Student: The target is a DUF4168 domain-containing protein from Leptospira, possibly just one domain of it: MKTIRTLCFLSLVWTAAFSFSHLQAEPKKEKPSTAPTPLLLESIGTLSAQGVYLTYMSIGALSDGFVAQVYDKEAAQSIMTSYVHLSKICQTQLSKLLKEGNLSSEDKKYIREIEITYGHLINQGQAIIDYIESSDQTHLKTFESNRLEAGKRIEKLIQQN

The starting design is a 63-residue minibinder: SESQRPGSGLQRLMYNNLKEWAREKGVSDDELAEFLRKRGFLTPDGDLDVVAFVDSPYFEPFQ

Computed backbone of the complex, before any changes:
């Protein structure tokens, strides 16, 4: 839709010369000039590390329950879809923190490891969804490789703290 | 036990499918296990290494 361009262009060099656009300054809110406080960042890191740990356990328990026929295909797919969706939201917030949060390079490294781990969890969960849809056992390789990588990264994250 | 991490059930699912497929070809579970062990497709715990097996030339005929 090009409504603004259509409406403005007929009237006007002399009207534009006196146009009110030069009289309006758009105030921009000043952003905080400081990095996050040490306690706030420590809290975000701890909660985010717990988030990947609990997500890993949940995806694993759901997939094990599906294999054991505790969950049918529809239930496993529906629940796993919500795990993948929530993990994407968490990953997106961490990516935003990395880009805009004025983190030190050491803090960026820690937050990036959690963000990468969410990527592996997303791929793991999606692989079961894809397997349920297609019965294609190549998705089980995707599930397994991401499970092993996420588990390794989570163990490392927990040992750091 | 110690080898049961979250999500490990899929190793057993694929291994059980492979055992069933092999039995239909006249291959016993012990013969299959020895074949897999010799080629490095079993984990140290004796489970199927799913990543290694799917990447092998033996996966395609099974699939």
């Amino acid at each position: 839709m090009k409504t603004i361009r259509t409406l403005c262009f007929l009237s006007l060099v002399w009207t534009a010369a006196f146009s009110f656009s030069h009289l309006q300054a758009e105030p921009k809110k000043e952003k905080p000039s400081t990095a996050p406080t040490p306690l706030l960042l420590e809290s975000i890191g701890t909660l985010s590390a717990q988030g990947v740990y609990l997500t890993y356990m949940s995806i694993g328990a759901l997939s094990d329950g599906f294999v054991a026929q505790v969950y049918d295909k529809e239930a496993a797919q529906s629940i796993m879809t919500s795990y993948v969706h929530l993990s994407k939201i968490c990953q997106t917030q961490l990516s935003k923190l990395l880009k805009e949060g004025n983190l030190s390079s050491e803090d960026k490294k820690y937050i990036r490891e959690i963000e990468i781990t969410y990527g592996h969890l997303i791929n793991q969960g999606q692989a079961i969804i894809d397997y349920i849809e297609s019965s294609d056992q190549t998705h089980l390789k995707t599930f397994e490789s991401n499970r092993l990588e996420a588990g390794k990264r989570i163990e490392k994250l927990i040992q750091q703290n | 036990s110690e080898s049961q991490r979250p999500g490990s059930g899929l190793q057993r699912l694929m291994y059980n499918n492979l055992k069933e497929w092999a039995r239909e070809k006249g291959v016993s579970d012990d013969e299959l296990a020895e074949f897999l062990r010799k080629r490095g497709f079993l984990t140290p715990d004796g489970d199927l290494d799913v990543v290694a097996f799917v990447d092998s030339p033996y996966f395609e005929p099974f699939q």

How does it sit on the target?

Tutor: It lies against a mostly helical surface. Binder P6 rests on target Y56, M57 and G60, and the backbone of binder positions 7 to 9 hydrogen-bonds to target D64. In helix 1, binder L10 nestles among target V67, I128, L140 and F143. Helix 3 covers target K141 and its neighbours, while helix 4 meets target Q137 and T138. All structures and binding effects here come from a prediction model, not from laboratory measurement.

Student: With that design as the reference, what does G to A at position 7 do?

Tutor: It underperforms in silico by a wide margin. In the binder's opening loop, G7 makes backbone hydrogen bonds to target G60 and D64. The alanine variant cannot be placed reliably, so its contacts are unknown. The loop may need glycine's small size or unusual backbone angles.

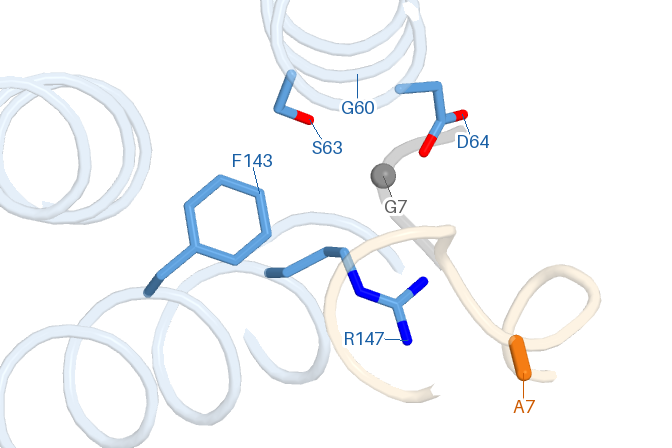
G to A at position 7, overlaid on the earlier pose, with the old side chain gray, the new orange, and target G60, D64 and neighbours blue. These views use one predicted model apiece and draw its polar contacts as dashes; the description keeps to bonds found in a majority of the models.

Student: What about S to R at position 8?

Tutor: The modelled interface improves, and this becomes the reference. Either residue, at the start of helix 1, bonds to target D64 through its backbone. Binder R5 gains contact with target G151, while binder G7 loses its bond to target G60. The loop may settle differently, but no arginine side-chain contact at position 8 explains the gain.

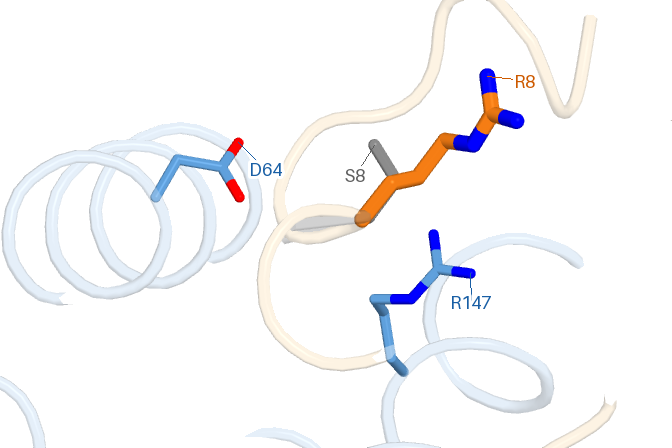
S to R at position 8, with target D64 and R147.

Student: And N to K at position 17?

Tutor: It comes out ahead in the prediction and is kept. This helix 1 position trades a hydrogen bond to target Q137 for glancing contact with target Y131 and Q137. Binder Q63 gains a hydrogen bond to target D136, though the cause of the benefit is unclear.

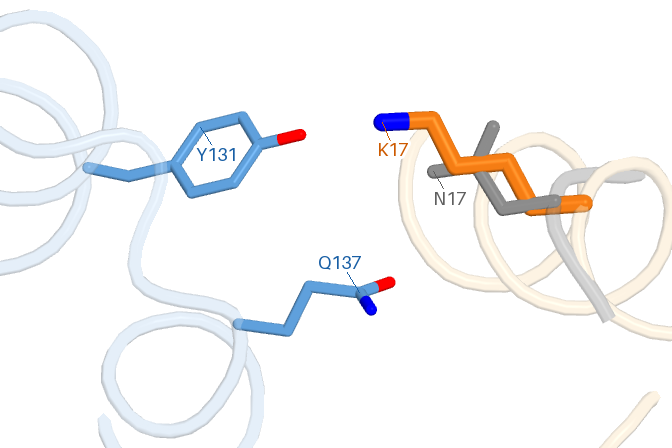
N to K at position 17, with target Y131 and Q137.

Student: How does S to N at position 1 fare?

Tutor: It draws level in the prediction, so the reference stands. Both residues, at the tip of the opening loop, only graze target E155.

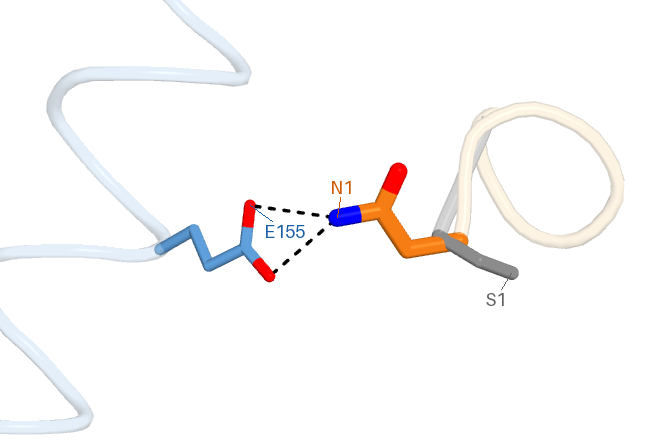
S to N at position 1, with target E155.

Student: And R to N at position 39?

Tutor: The modelled interface holds steady, and R39 stays. Neither side chain reaches the target consistently from helix 2.

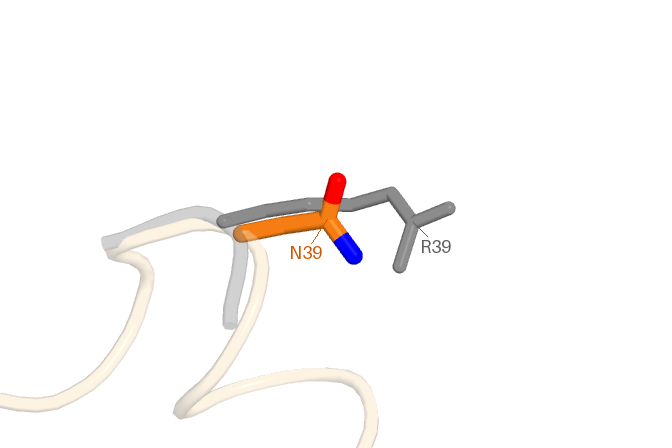
R to N at position 39, with no target residue close enough to draw.

Student: What about K to N at position 25?

Tutor: It performs about equally in silico and is not kept. This part of helix 1 makes no lasting target contact with either residue.

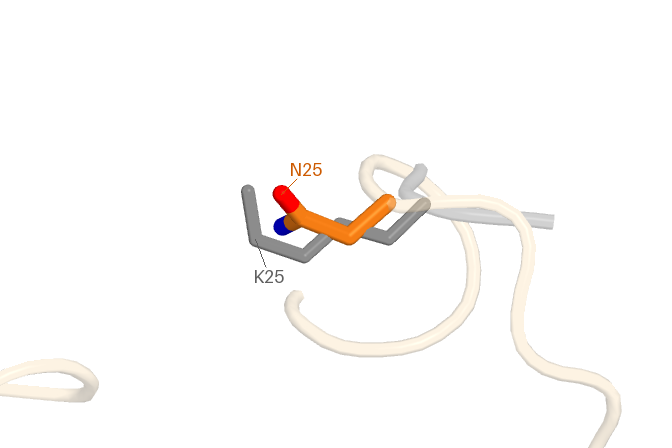
K to N at position 25, with no target residue in range.

Student: What happens with L to Y at position 10?

Tutor: The modelled interface deteriorates. Tyrosine retains leucine's contacts with target V67, I128 and L140 but exchanges F143 for Y131. Binder V50, F62 and Q63 lose their contacts with target L140, Q137 and D136, respectively. The larger ring may fit this hydrophobic patch poorly and displace other parts of the binder.

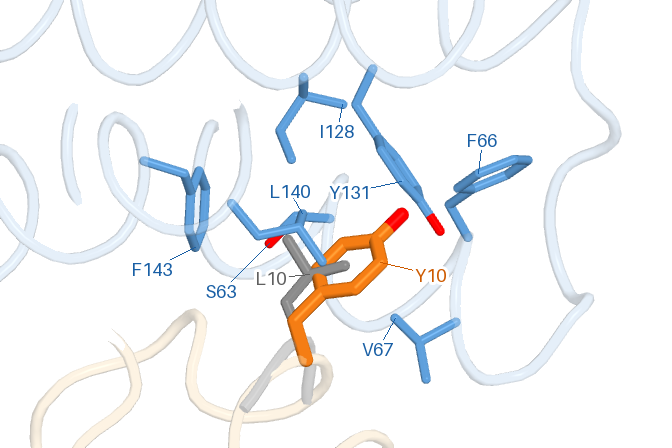
L to Y at position 10, with target residues including V67, I128, Y131, L140 and F143.

Student: And F to T at position 62?

Tutor: It comes out behind in the prediction. Binder F62 in helix 4 leans on target Q137, whereas threonine finds no stable contact, and binder Q63 loses its bond to target D136. Threonine is probably too short to replace the ring.

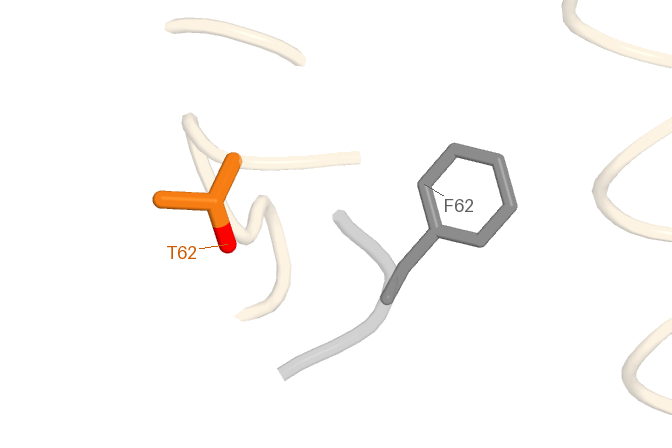
F to T at position 62, with the old binder overlaid on the new pose and no target residue in range.

Student: What does V to I at position 54 do?

Tutor: It roughly ties in silico, so valine stays. Valine in helix 3 touches target K141, and isoleucine adds target L140, but binder M14 loses contact with target Q137. These changes may cancel out.

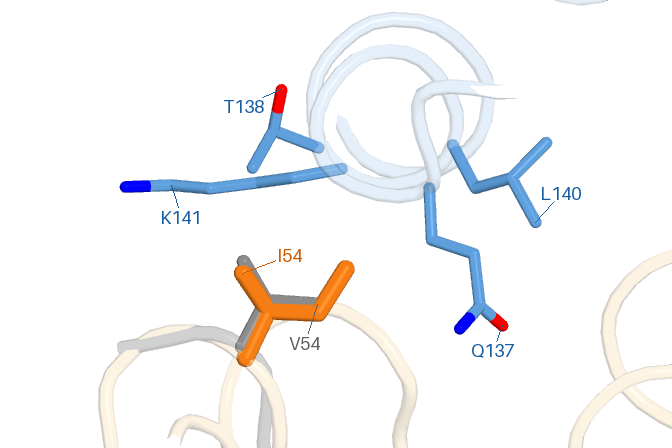
V to I at position 54, with target Q137, T138, L140 and K141.

Student: How about R to S at position 5?

Tutor: The prediction is about even, and the reference stands. From the loop, binder R5 lies against target Y56 and G151 and forms a salt bridge with target E155. Serine merely brushes target Y56 and R147. Binder P6 also loses its backbone bond to target R147, whose positive charge now lies near binder R8. These contacts do not explain the tolerance.

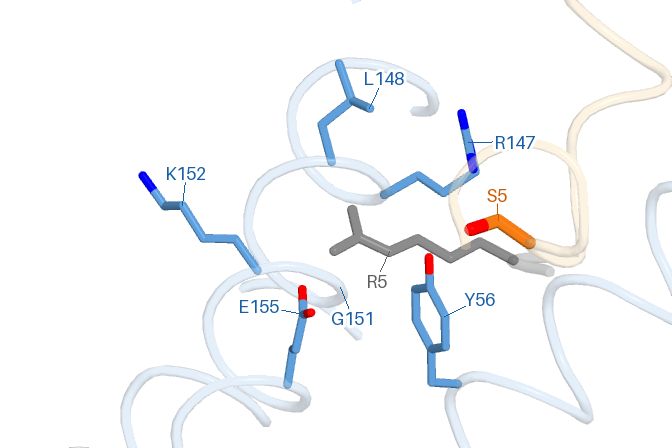
R to S at position 5, with target residues including Y56, R147, G151 and E155.

Student: And L to P at position 10?

Tutor: It outperforms the reference in silico and takes its place. Proline keeps target V67, I128 and F143, exchanging L140 for S63. Binder L13 regains its starting contact with target Y131, and binder V50 picks up target K141. Proline often suits a helix's first turn, and together with the tyrosine trial, this suggests the patch prefers a compact nonpolar residue.

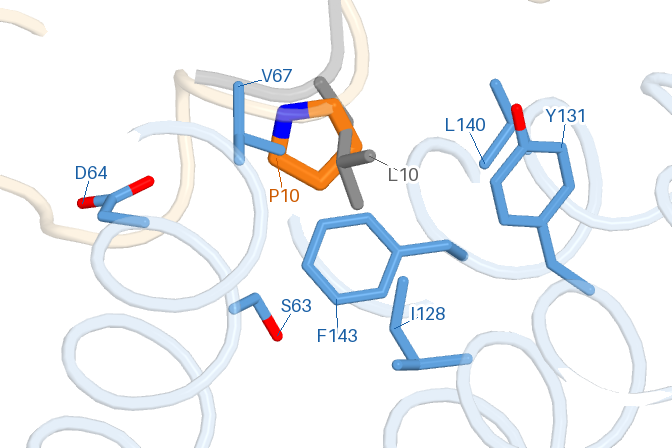
L to P at position 10, with target residues including S63, V67, I128, L140 and F143.

Student: What does R to K at position 5 give?

Tutor: It finishes level in the prediction and is not adopted. Lysine only skims target R147 and E155, giving up arginine's contacts with target Y56 and G151 and its E155 salt bridge. As serine is also tolerated, those interactions seem dispensable.

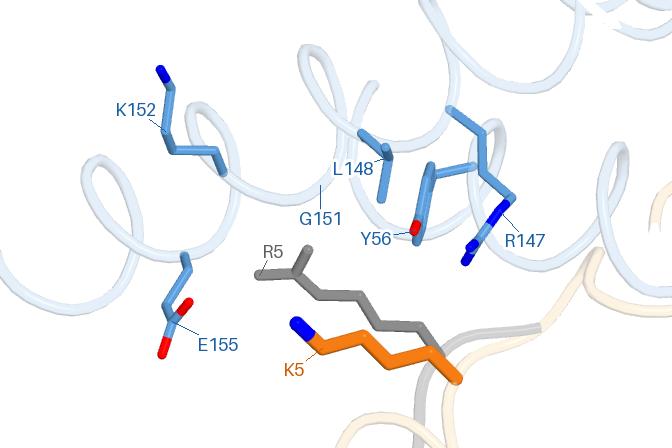
R to K at position 5, with target residues including Y56, R147, G151 and E155.

Student: And F to Q at position 59?

Tutor: The modelled interface deteriorates sharply. Binder F59 in helix 4 covers target Q137 and T138, while glutamine holds no regular contact. Binder L13, V50 and Q63 also let go of target Y131, K141 and D136, respectively. A broad ring can pack even against polar residues, and this one may brace the wider interface.

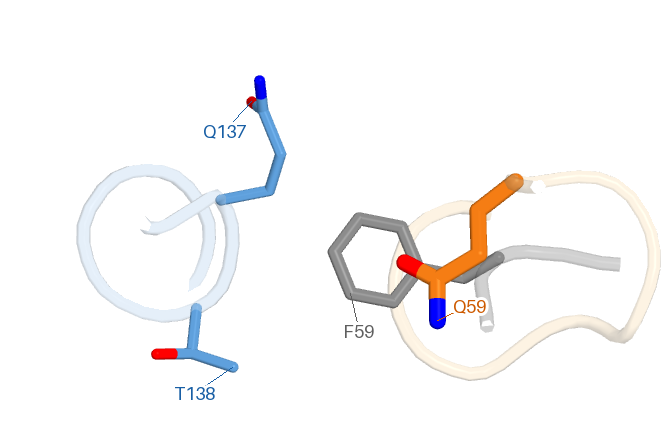
F to Q at position 59, with target Q137 and T138.

Student: What about Q to K at position 63?

Tutor: It roughly matches the reference in silico, so glutamine remains. The binder's terminal residue gives up its hydrogen bond to D136, in a target loop, for faint contact with target Q137. That bond appears inessential.

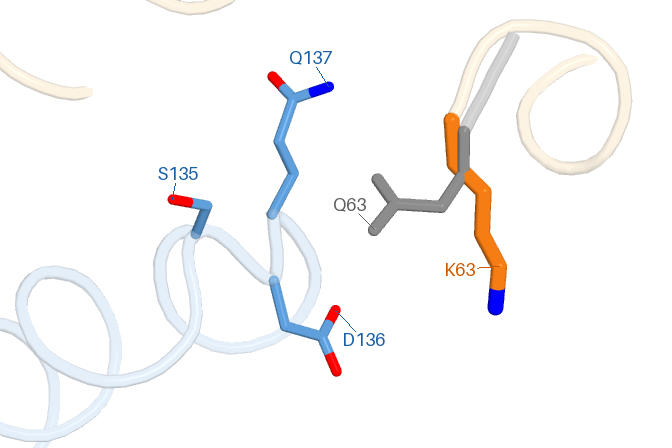
Q to K at position 63, with target S135, D136 and Q137.

Student: And Q to E at position 63?

Tutor: This replacement underperforms in silico. Glutamate loses the bond to target D136 and finds no steady partner. Binder F62 leaves target Q137, although binder V54 gains target T138. Since lysine loses the same bond harmlessly, repulsion between glutamate and the acidic D136 is a plausible cause.

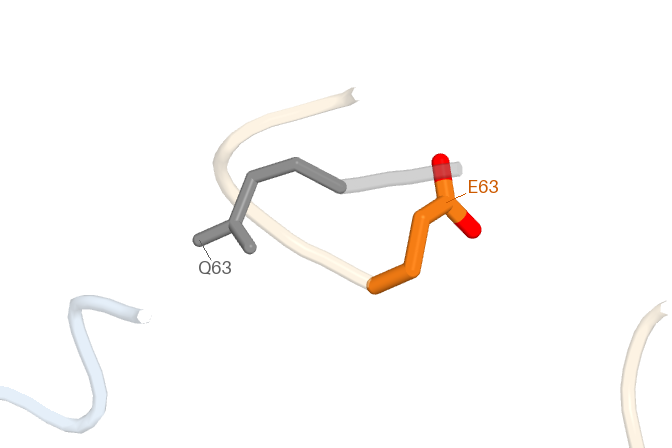
Q to E at position 63, with the old binder overlaid on the new pose and no target residue in range.

Student: How does M to Q at position 14 fare?

Tutor: It comes out behind in the prediction. Binder M14 in helix 1 rests against target Q137 and L140. Glutamine still touches L140 and now hydrogen-bonds to Q137, while binder V54 gains target T138. The new bond may not repay the cost of removing water from a polar amide beside a leucine.

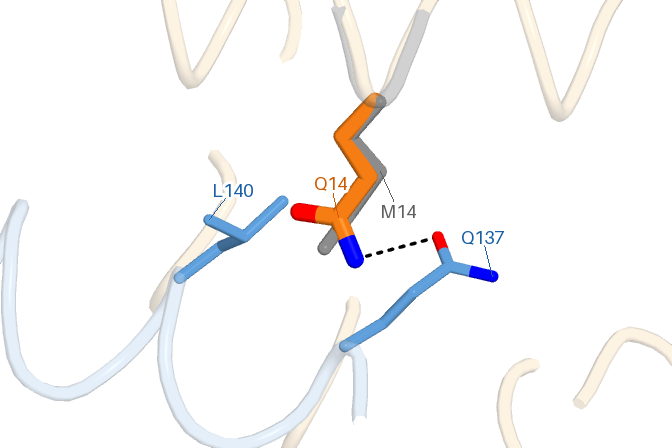
M to Q at position 14, with target Q137 and L140.

Student: Which design is best overall?

Tutor: The one combining S to R at position 8, N to K at position 17 and L to P at position 10. It far outperforms the start in silico, with a confidently predicted interface: SESQRPGRGPQRLMYNKLKEWAREKGVSDDELAEFLRKRGFLTPDGDLDVVAFVDSPYFEPFQ

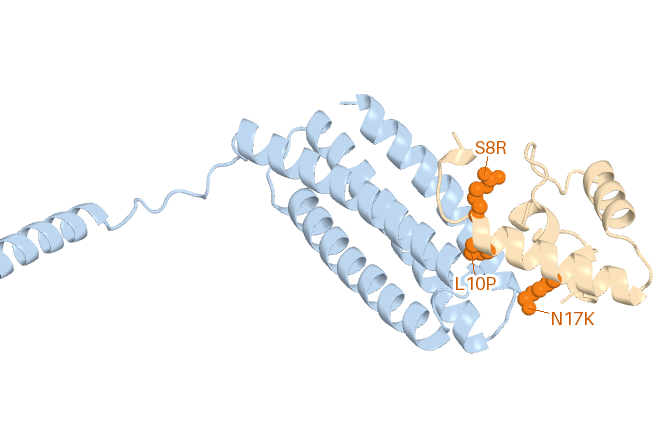
The whole final complex, with the target pale blue, the binder pale orange and side chains that differ from the start as orange spheres.

Student: What does this target want from a binder?

Tutor: The predictions favor glycine at binder position 7, in the stretch whose backbone meets target D64, and compact proline at 10 against target V67, I128 and F143. They favor nonpolar methionine at 14 beside target L140, and phenylalanine at 62 and especially 59, near target Q137. Arginine at 8 and lysine at 17 help for less clear reasons.

Binder P6, L13, V50, V51 and D55, which forms a salt bridge with target K141, also line the interface but are untested. Positions 1, 5, 25, 39 and 54 tolerate the replacements tried. The predictions argue against alanine at 7, bulky tyrosine at 10, the polar replacements at 14, 59 and 62, and an acidic side chain at 63.